Editing a nanobody against an AlpA family phage regulatory protein

Target, an AlpA family phage regulatory protein from the Telluria group: MTHFNQRHSPPYKKADNIPIALQVTTPAPQELPPKFQELIDAAQASPNRSLLKLPETAKRSAMGESTIWRDVSRMTFVPPIRISIRSVAWIEAEVDALLAAKALISRTGAKVNLADFVTALIAA

Starting binder, a 125-residue nanobody: QVQLVESGGGSVQAGGSLRLSCAASGQPIEEYTTGWFRQAPGKEREGVAALWTPRGKTYYADSVKGRFTVSLDNAKNTVYLQMNSLKPEDTALYYCAAGRPVATISLSPEDYDYWGQGTQVTVSA

Predicted starting complex, target first:
């Protein structure tokens, strides 16, 4: 019995990538309260372009690595960006904005859909 | 690491239907973006459909829109490709693939890290 390791994809015609935040069937985002929009605006304007690998993202957020992936799958944590084949990383400013939004919800009781916040945060 | 096993391939007459399954093990498949790809003899592998599990977004190649549907059964840790109104040009080896979810959905094989062995679909005229 002979098998080749299938970790590397064969040559192929490249297909377009479609931004998830811009997918057609999503209803228009609900208007976010001003404090939450300020968090988004600050993150998008931030000069900090540092990237975090998963262990550092987990440490920074006080979350388990598997919890991060589950919350990404629910859009309650920011998705990472692809930095190379089989390698992803998180934008630090986006992680910090998410954590600030969570803190604001917890301390004020704001009724904000966290998935809508994350969707708006990554739309830039 | 997630492992993927496709099933449900077979032979069918044009106009018929098949449902492919991609059973995942090792990790919850809902934590991944999944894609279906196909390759006919002498052709390049092409993306057919993708499911971005965050918020359930889907993306289909133009050649299959309206005929193929992806879906997820979390309880069975399985992704499905429902293929209706099959045509002879749909004949190919079909692969399931998974990648970590990022802020885009893609039919590019390069964006997927884990692959199944493939299941054959043959559509006769």

The starting site includes the target helix bearing Trp69, Arg70, Val72 and Ser73, the following stretch from Met75 to Arg86, and residues near both ends of the chain. All three binder CDR loops take part. Numbering is sequential along each chain and follows no antibody scheme. All structures and binding effects here are computed predictions, not experimental findings.

The first design puts Ile105Met/Asp111Gly into CDR3 of the starting binder, which is the initial baseline. Ile105 grazes target Ile20, and Asp111 makes a backbone hydrogen bond to target Arg82. The pair has a neutral predicted influence on binding, and the baseline stays. Met105 finds no steady partner, and Gly111 only brushes Arg82. The pose shifts, and gains such as a backbone bond from binder Ala103 to target Pro80 may offset losses such as the salt bridge from binder Asp113 to Arg82.

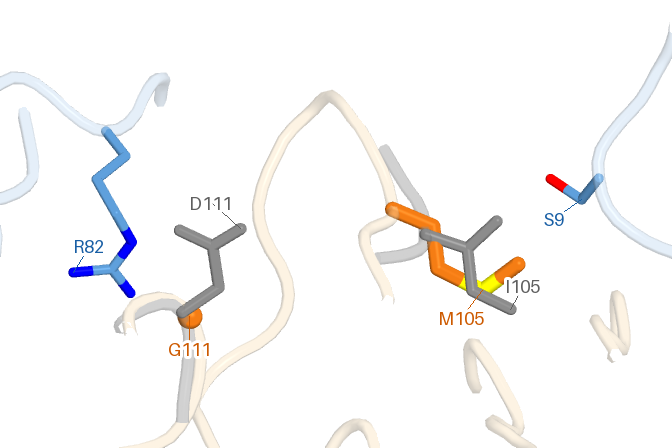
Ile105Met/Asp111Gly near target Ser9 and Arg82, with the old binder laid onto the new pose, old side chains gray, new ones orange and target residues blue. Here and below, any dashes link polar atoms that lie close in one sampled model; the discussion ignores those that don't recur across predictions.

Trp52Met/Arg100Lys replaces a CDR2 residue resting on target Met75 and a CDR3 residue resting on target Trp69. Carrying both, the binder is predicted to bind far worse than the baseline. No reliable pose emerges. The flat indole and guanidinium groups may offer packing that slimmer side chains cannot, but either edit could be responsible.

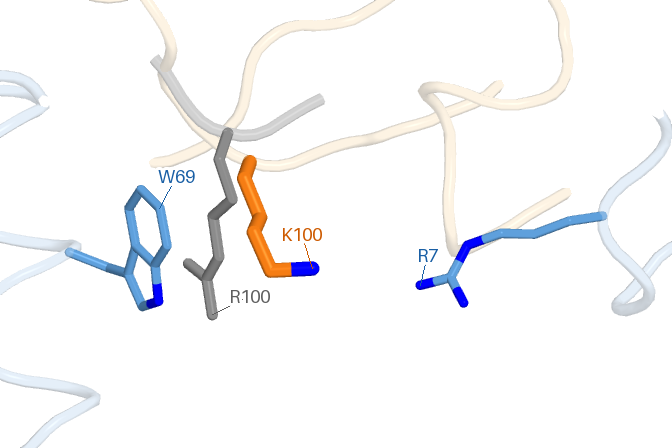
Arg100Lys near target Arg7 and Trp69.

Pro101Ile changes a CDR3 proline lying against target Trp69 and Val72. Relative to the baseline, the edit seems to favor complex formation in the model, and it is carried forward. Ile101 contacts target Val72 and Ser73. A branched hydrophobic side chain may fit this helix face better, and removing the proline ring may also free the loop backbone.

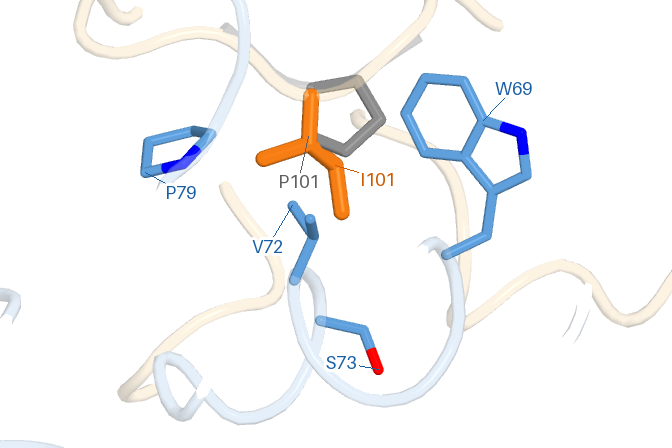
Pro101Ile with target Trp69, Val72, Ser73 and Pro79.

The next design is Val102Leu/Ser106Ala. Val102 sits against target Pro80, Ile81 and Arg82, while Ser106 hydrogen-bonds to target Asn17. These edits within CDR3 are predicted to disfavor binding. Leu102 loses the Arg82 contact, and Ala106, lacking a hydroxyl, only skims Asn17. Either loss could account for the decline.

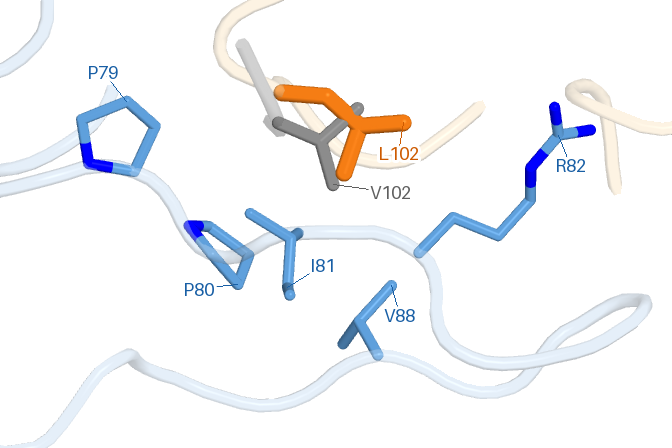
Val102Leu among target Pro80, Ile81, Arg82 and Val88.

In Thr58His/Ile105Ala, the CDR2 threonine only grazes target Gln23, whereas Ile105 in this baseline touches target Ile20 and shares a backbone hydrogen bond with target Ile18. Carrying the pair, the binder is expected to bind worse than the baseline. His58 brushes target Asp16 and Asn17, Ala105 holds no steady contact, and the shifted pose loses a hydrogen bond from binder Asp113 to target Arg86. Lost isoleucine packing is a plausible cause, though it is not isolated here.

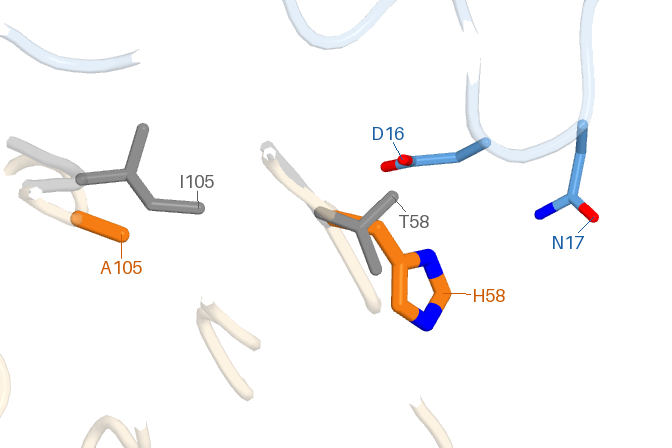
Thr58His/Ile105Ala near target Asp16 and Asn17, with the old binder laid onto the new pose.

Pro54Asn/Ile105Arg alters the same isoleucine along with a CDR2 proline that rests on target Ser73 and Met75. Relative to the baseline, the pair seems to strongly disfavor modelled complex formation. There is no dependable pose to inspect. A looser CDR2 and a charge beside hydrophobic target Ile20 could both contribute.

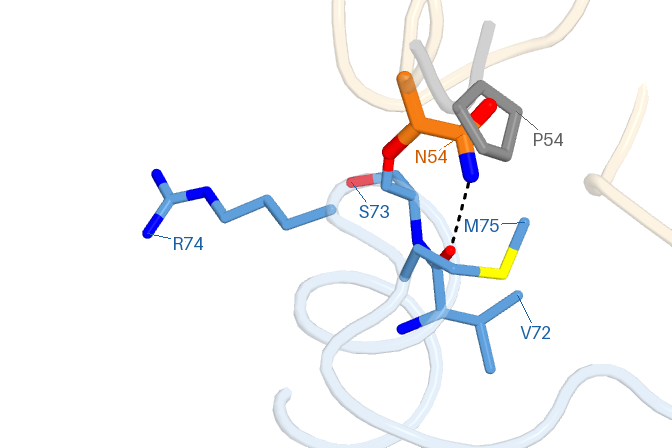
Pro54Asn beside target Val72, Ser73, Arg74 and Met75.

Asp111Leu replaces the residue with the backbone bond to target Arg82. This edit within CDR3 has a neutral computed influence on binding and is not kept. Leu111 leans on Arg82, but the pose shifts, costing binder Asp113 its salt bridge and removing packing on target Ile81 and Ile20. The gain and losses may roughly cancel.

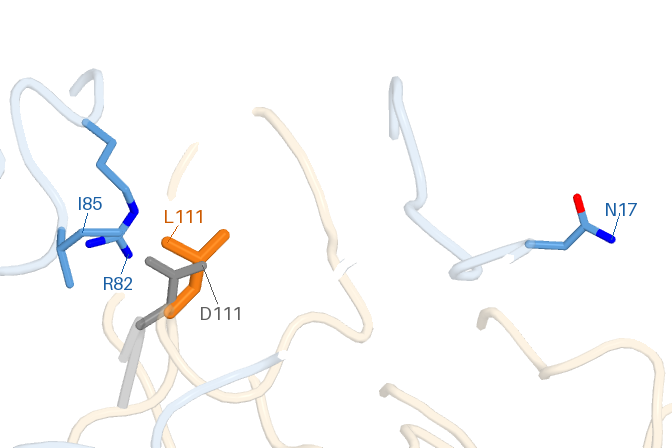
Asp111Leu with target Asn17, Arg82 and Ile85.

Arg55Glu reverses a charge in CDR2, where the arginine touches target Ala115, forms a salt bridge with Asp116 and hydrogen-bonds to Thr119. Carrying it, the binder is predicted to bind far worse than the baseline. The complex has no trustworthy pose. The likely difficulty is repulsion between the new carboxylate and target Asp116.

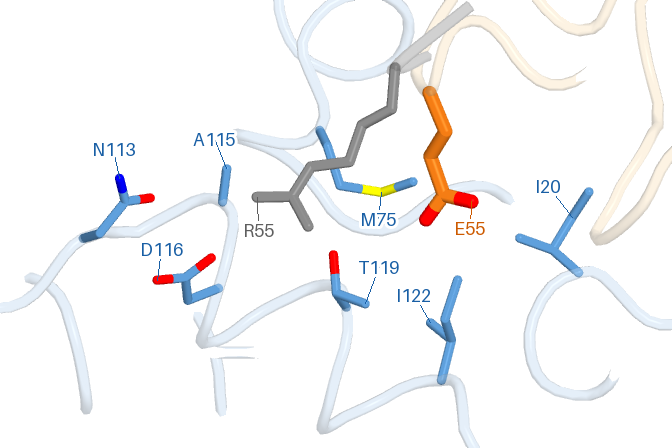
Arg55Glu laid onto the earlier pose, near target Ala115, Asp116 and Thr119.

Ile105His changes only the CDR3 residue that meets target Ile18 and Ile20. Relative to the baseline, it seems to disfavor complex formation in the model. His105 has no lasting contact, and binder Asp113 leaves target Arg86 as the pose moves. A polar ring probably suits this hydrophobic stretch less well than isoleucine.

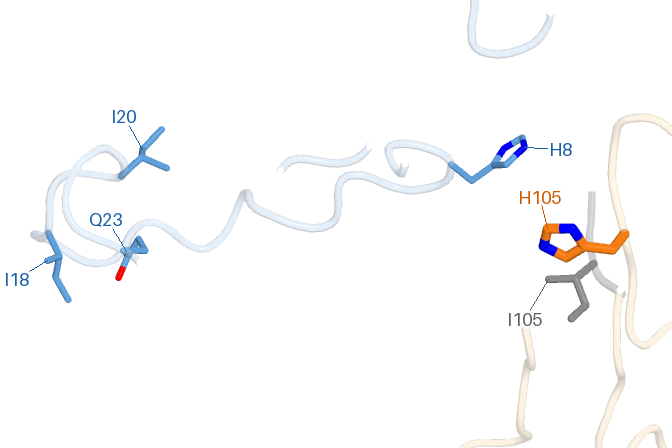
Ile105His with target His8, Ile18, Ile20 and Gln23.

Ser106Asn replaces the serine that hydrogen-bonds to target Asn17. This edit within CDR3 has a neutral predicted influence on binding, so the baseline stands. Asn106 gives up that bond and rests on target Ala21 instead, apparently an even trade.

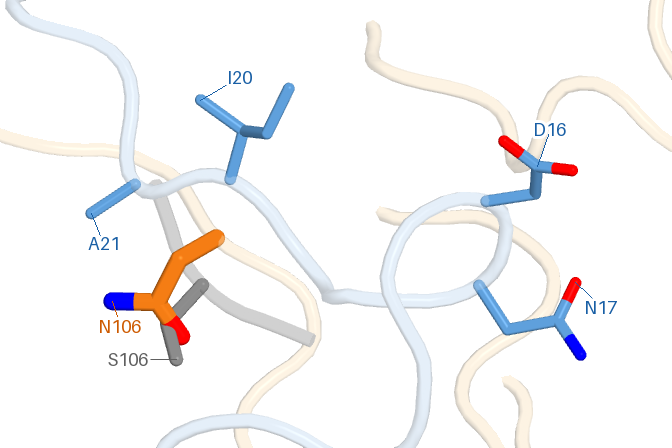
Ser106Asn with target Asp16, Asn17, Ile20 and Ala21.

Ile105Arg, now alone, replaces the partner of target Ile18 and Ile20. Carrying it, the binder is expected to bind worse than the baseline. Arg105 settles on nothing, and the shifted pose gains a backbone bond to target Pro80 but loses contacts with Ile81 and Arg86. A charge probably fits poorly against the target isoleucines. The steeper fall with Pro54Asn/Ile105Arg suggests that the proline edit adds its own cost.

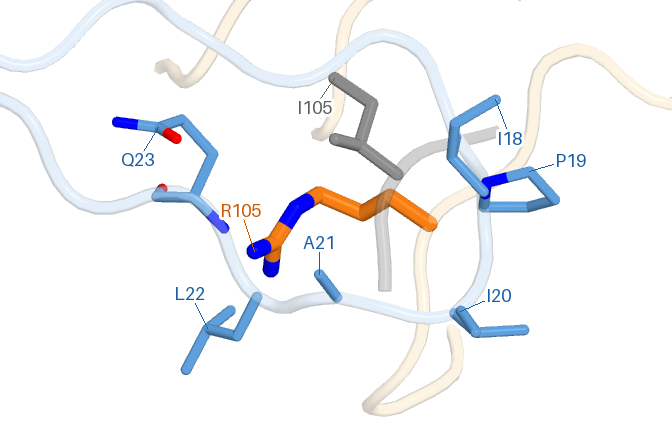
Ile105Arg along the target stretch from Ile18 to Gln23.

Arg55Phe/Asp111Leu changes the CDR2 arginine that meets target Ala115, Asp116 and Thr119, and the CDR3 aspartate bonded to target Arg82. Relative to the baseline, the pair seems to favor modelled complex formation, and both edits are carried forward. Phe55 lies against target Thr26, Pro27, Met75 and Ala115, and Leu111 against target Pro19, Arg82 and Ile85. The pose shifts, bringing binder Tyr59 and Thr104 onto target Leu22, and this largely nonpolar packing may outweigh the lost salt bridges. Since Asp111Leu alone is neutral, the gain probably depends on Phe55, perhaps together with the leucine.

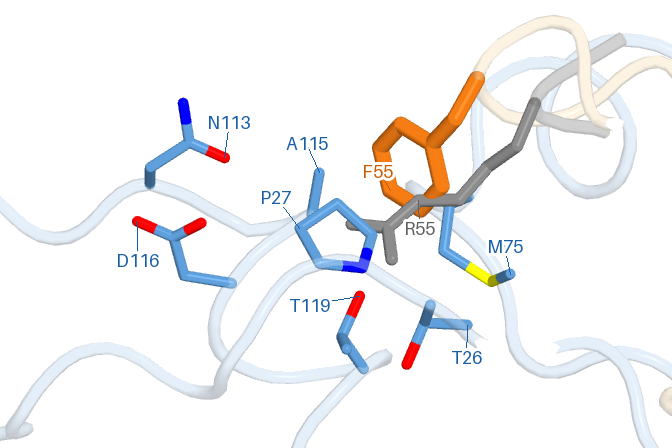
Arg55Phe among target Thr26, Pro27, Met75, Ala115 and Asp116.

Phe55Ser/Ala103Arg replaces that phenylalanine, with its packing around target Pro27 and Met75, and a CDR3 alanine whose backbone now pairs with that of target Val24. These edits within the binding loops are predicted to favor binding, and the design becomes the baseline. Ser55 merely grazes Val24. Arg103 keeps the backbone pairing, lies along target Pro79, Ile81 and Ile122, hydrogen-bonds to the Pro79 backbone and forms a salt bridge with target Glu94. Its long stem and charged tip seem to match this mixed surface well enough to repay the loss of the ring.

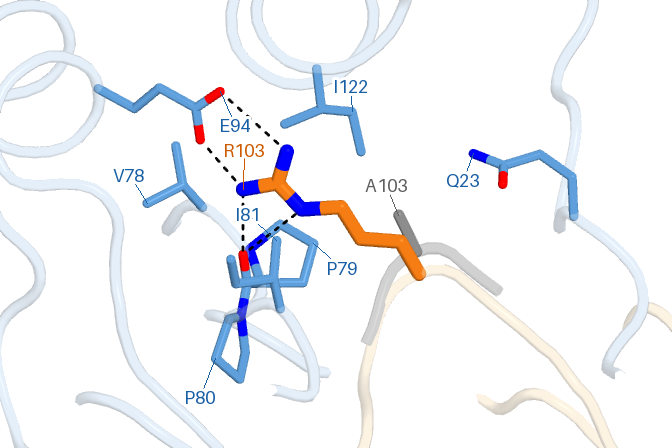
Ala103Arg with target Pro79, Ile81, Glu94 and Ile122.

Glu31Trp/Ile101Phe alters a CDR1 glutamate resting on target Trp69 and Arg70 and the CDR3 isoleucine on target Val72 and Ser73. Carrying both, the binder is predicted to bind far worse than the baseline. Trp31 touches target Ser66 and Arg70, Phe101 keeps the same partners, and some packing is gained elsewhere, so the contacts do not explain the drop. The rings may be too bulky here, or the negative charge near Arg70 may be missed.

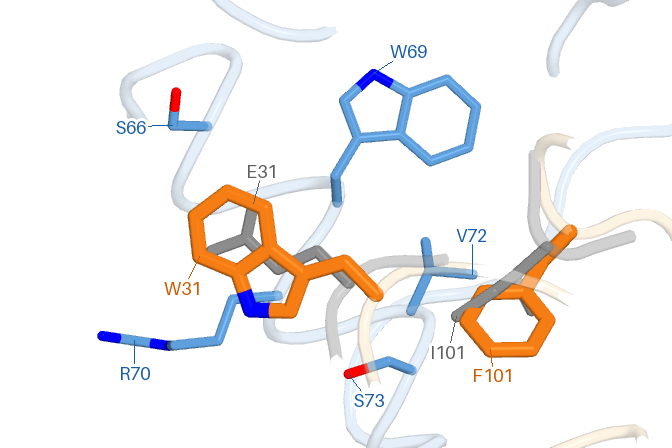
Glu31Trp/Ile101Phe with target Ser66, Trp69, Arg70, Val72 and Ser73.

Arg103Ser changes only the arginine that reaches target Pro79, Ile81, Glu94 and Ile122. Relative to the baseline, it seems to strongly disfavor complex formation in the model. Ser103 keeps the backbone bond with target Val24 but none of the side-chain contacts. This points to the arginine as the source of the gain in Phe55Ser/Ala103Arg.

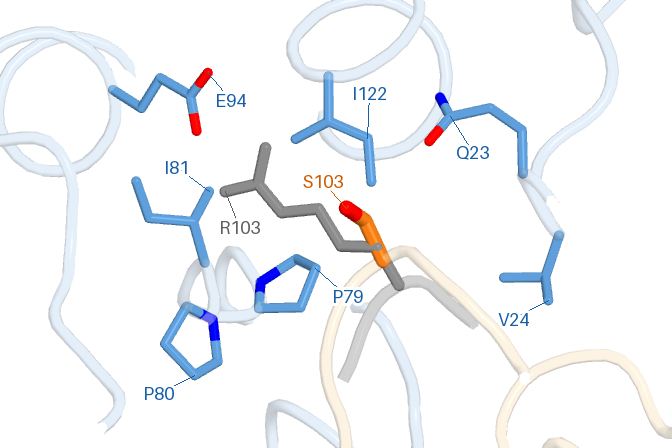
Arg103Ser with target Val24, Pro79, Ile81, Glu94 and Ile122.

In Ile101Tyr/Ile105His, the first isoleucine sits on target Val72 and Ser73, while the second now touches target Val24 and pairs its backbone with target Leu22. These edits within CDR3 are computed to disfavor binding by a large margin. No reliable pose results. Polar rings may suit neither aliphatic site, though the two effects cannot be separated.

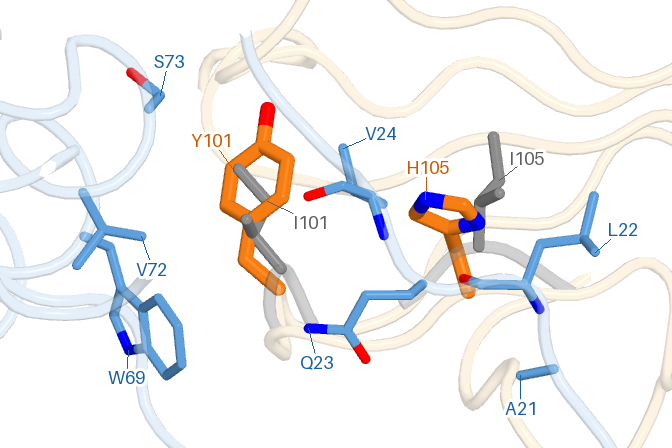
Ile101Tyr/Ile105His laid onto the earlier pose, near target Leu22, Val24, Val72 and Ser73.

Ile101Ala/Glu110Arg shortens the side chain on target Val72 and Ser73 and reverses the charge of a CDR3 residue touching target Pro19. Carrying the pair, the binder is expected to bind far worse than the baseline. The pose is too uncertain to read. Alanine may be too small to cover the helix, and the positive charge may be unwelcome near target Arg7, but neither edit is tested alone.

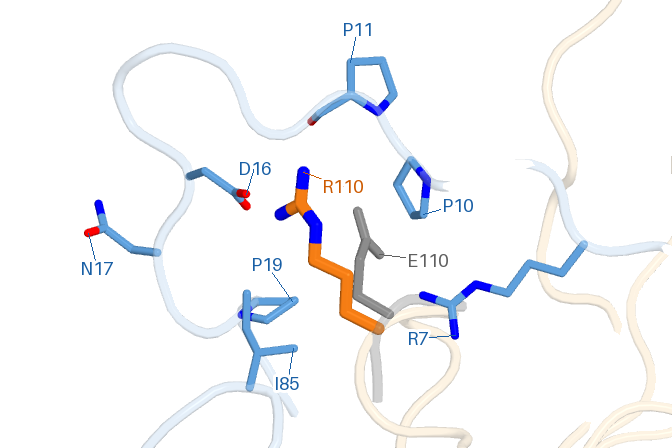
Glu110Arg laid onto the earlier pose, near target Arg7, Asp16, Pro19 and Ile85.

The best design carries Arg55Ser/Pro101Ile/Ala103Arg/Asp111Leu. It is predicted to bind far better than the starting binder, with a confidently modelled interface.

Final binder: QVQLVESGGGSVQAGGSLRLSCAASGQPIEEYTTGWFRQAPGKEREGVAALWTPSGKTYYADSVKGRFTVSLDNAKNTVYLQMNSLKPEDTALYYCAAGRIVRTISLSPELYDYWGQGTQVTVSA

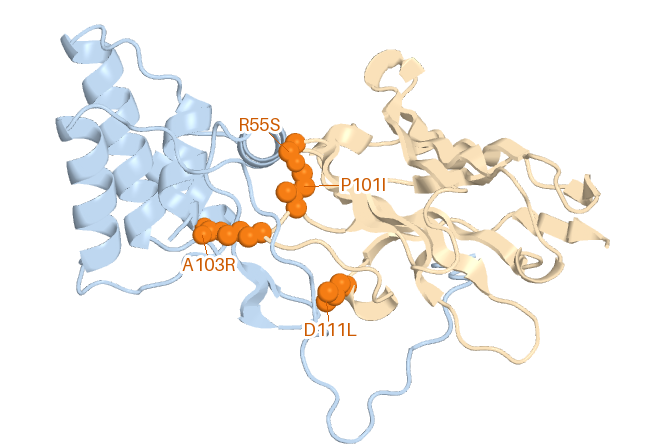
The whole final complex, target pale blue and binder pale orange, with side chains that differ from the start as orange spheres.

Against this target, the predictions favor an interface led by CDR3. The clearest preference is arginine at binder position 103, which spans target Pro79, Ile81 and Ile122 and pairs with Glu94. Around it they favor medium-sized aliphatic side chains: Ile101 on target Val72 and Ser73, Val102 on target Val88, and Ile105 along target Leu22 and Val24. Leu111 covers target Pro19 and Arg82, though it brings no gain alone. Binder Glu31, Trp52, Pro54, Arg100 and Glu110 seem worth keeping, on the evidence of paired edits only. Position 106 tolerates asparagine, and position 55 can be small when Arg103 is present. The predictions argue against an acid at 55, a short side chain at 103, and histidine or arginine at 105, and less directly against aromatics at 101 or alanine in place of either isoleucine.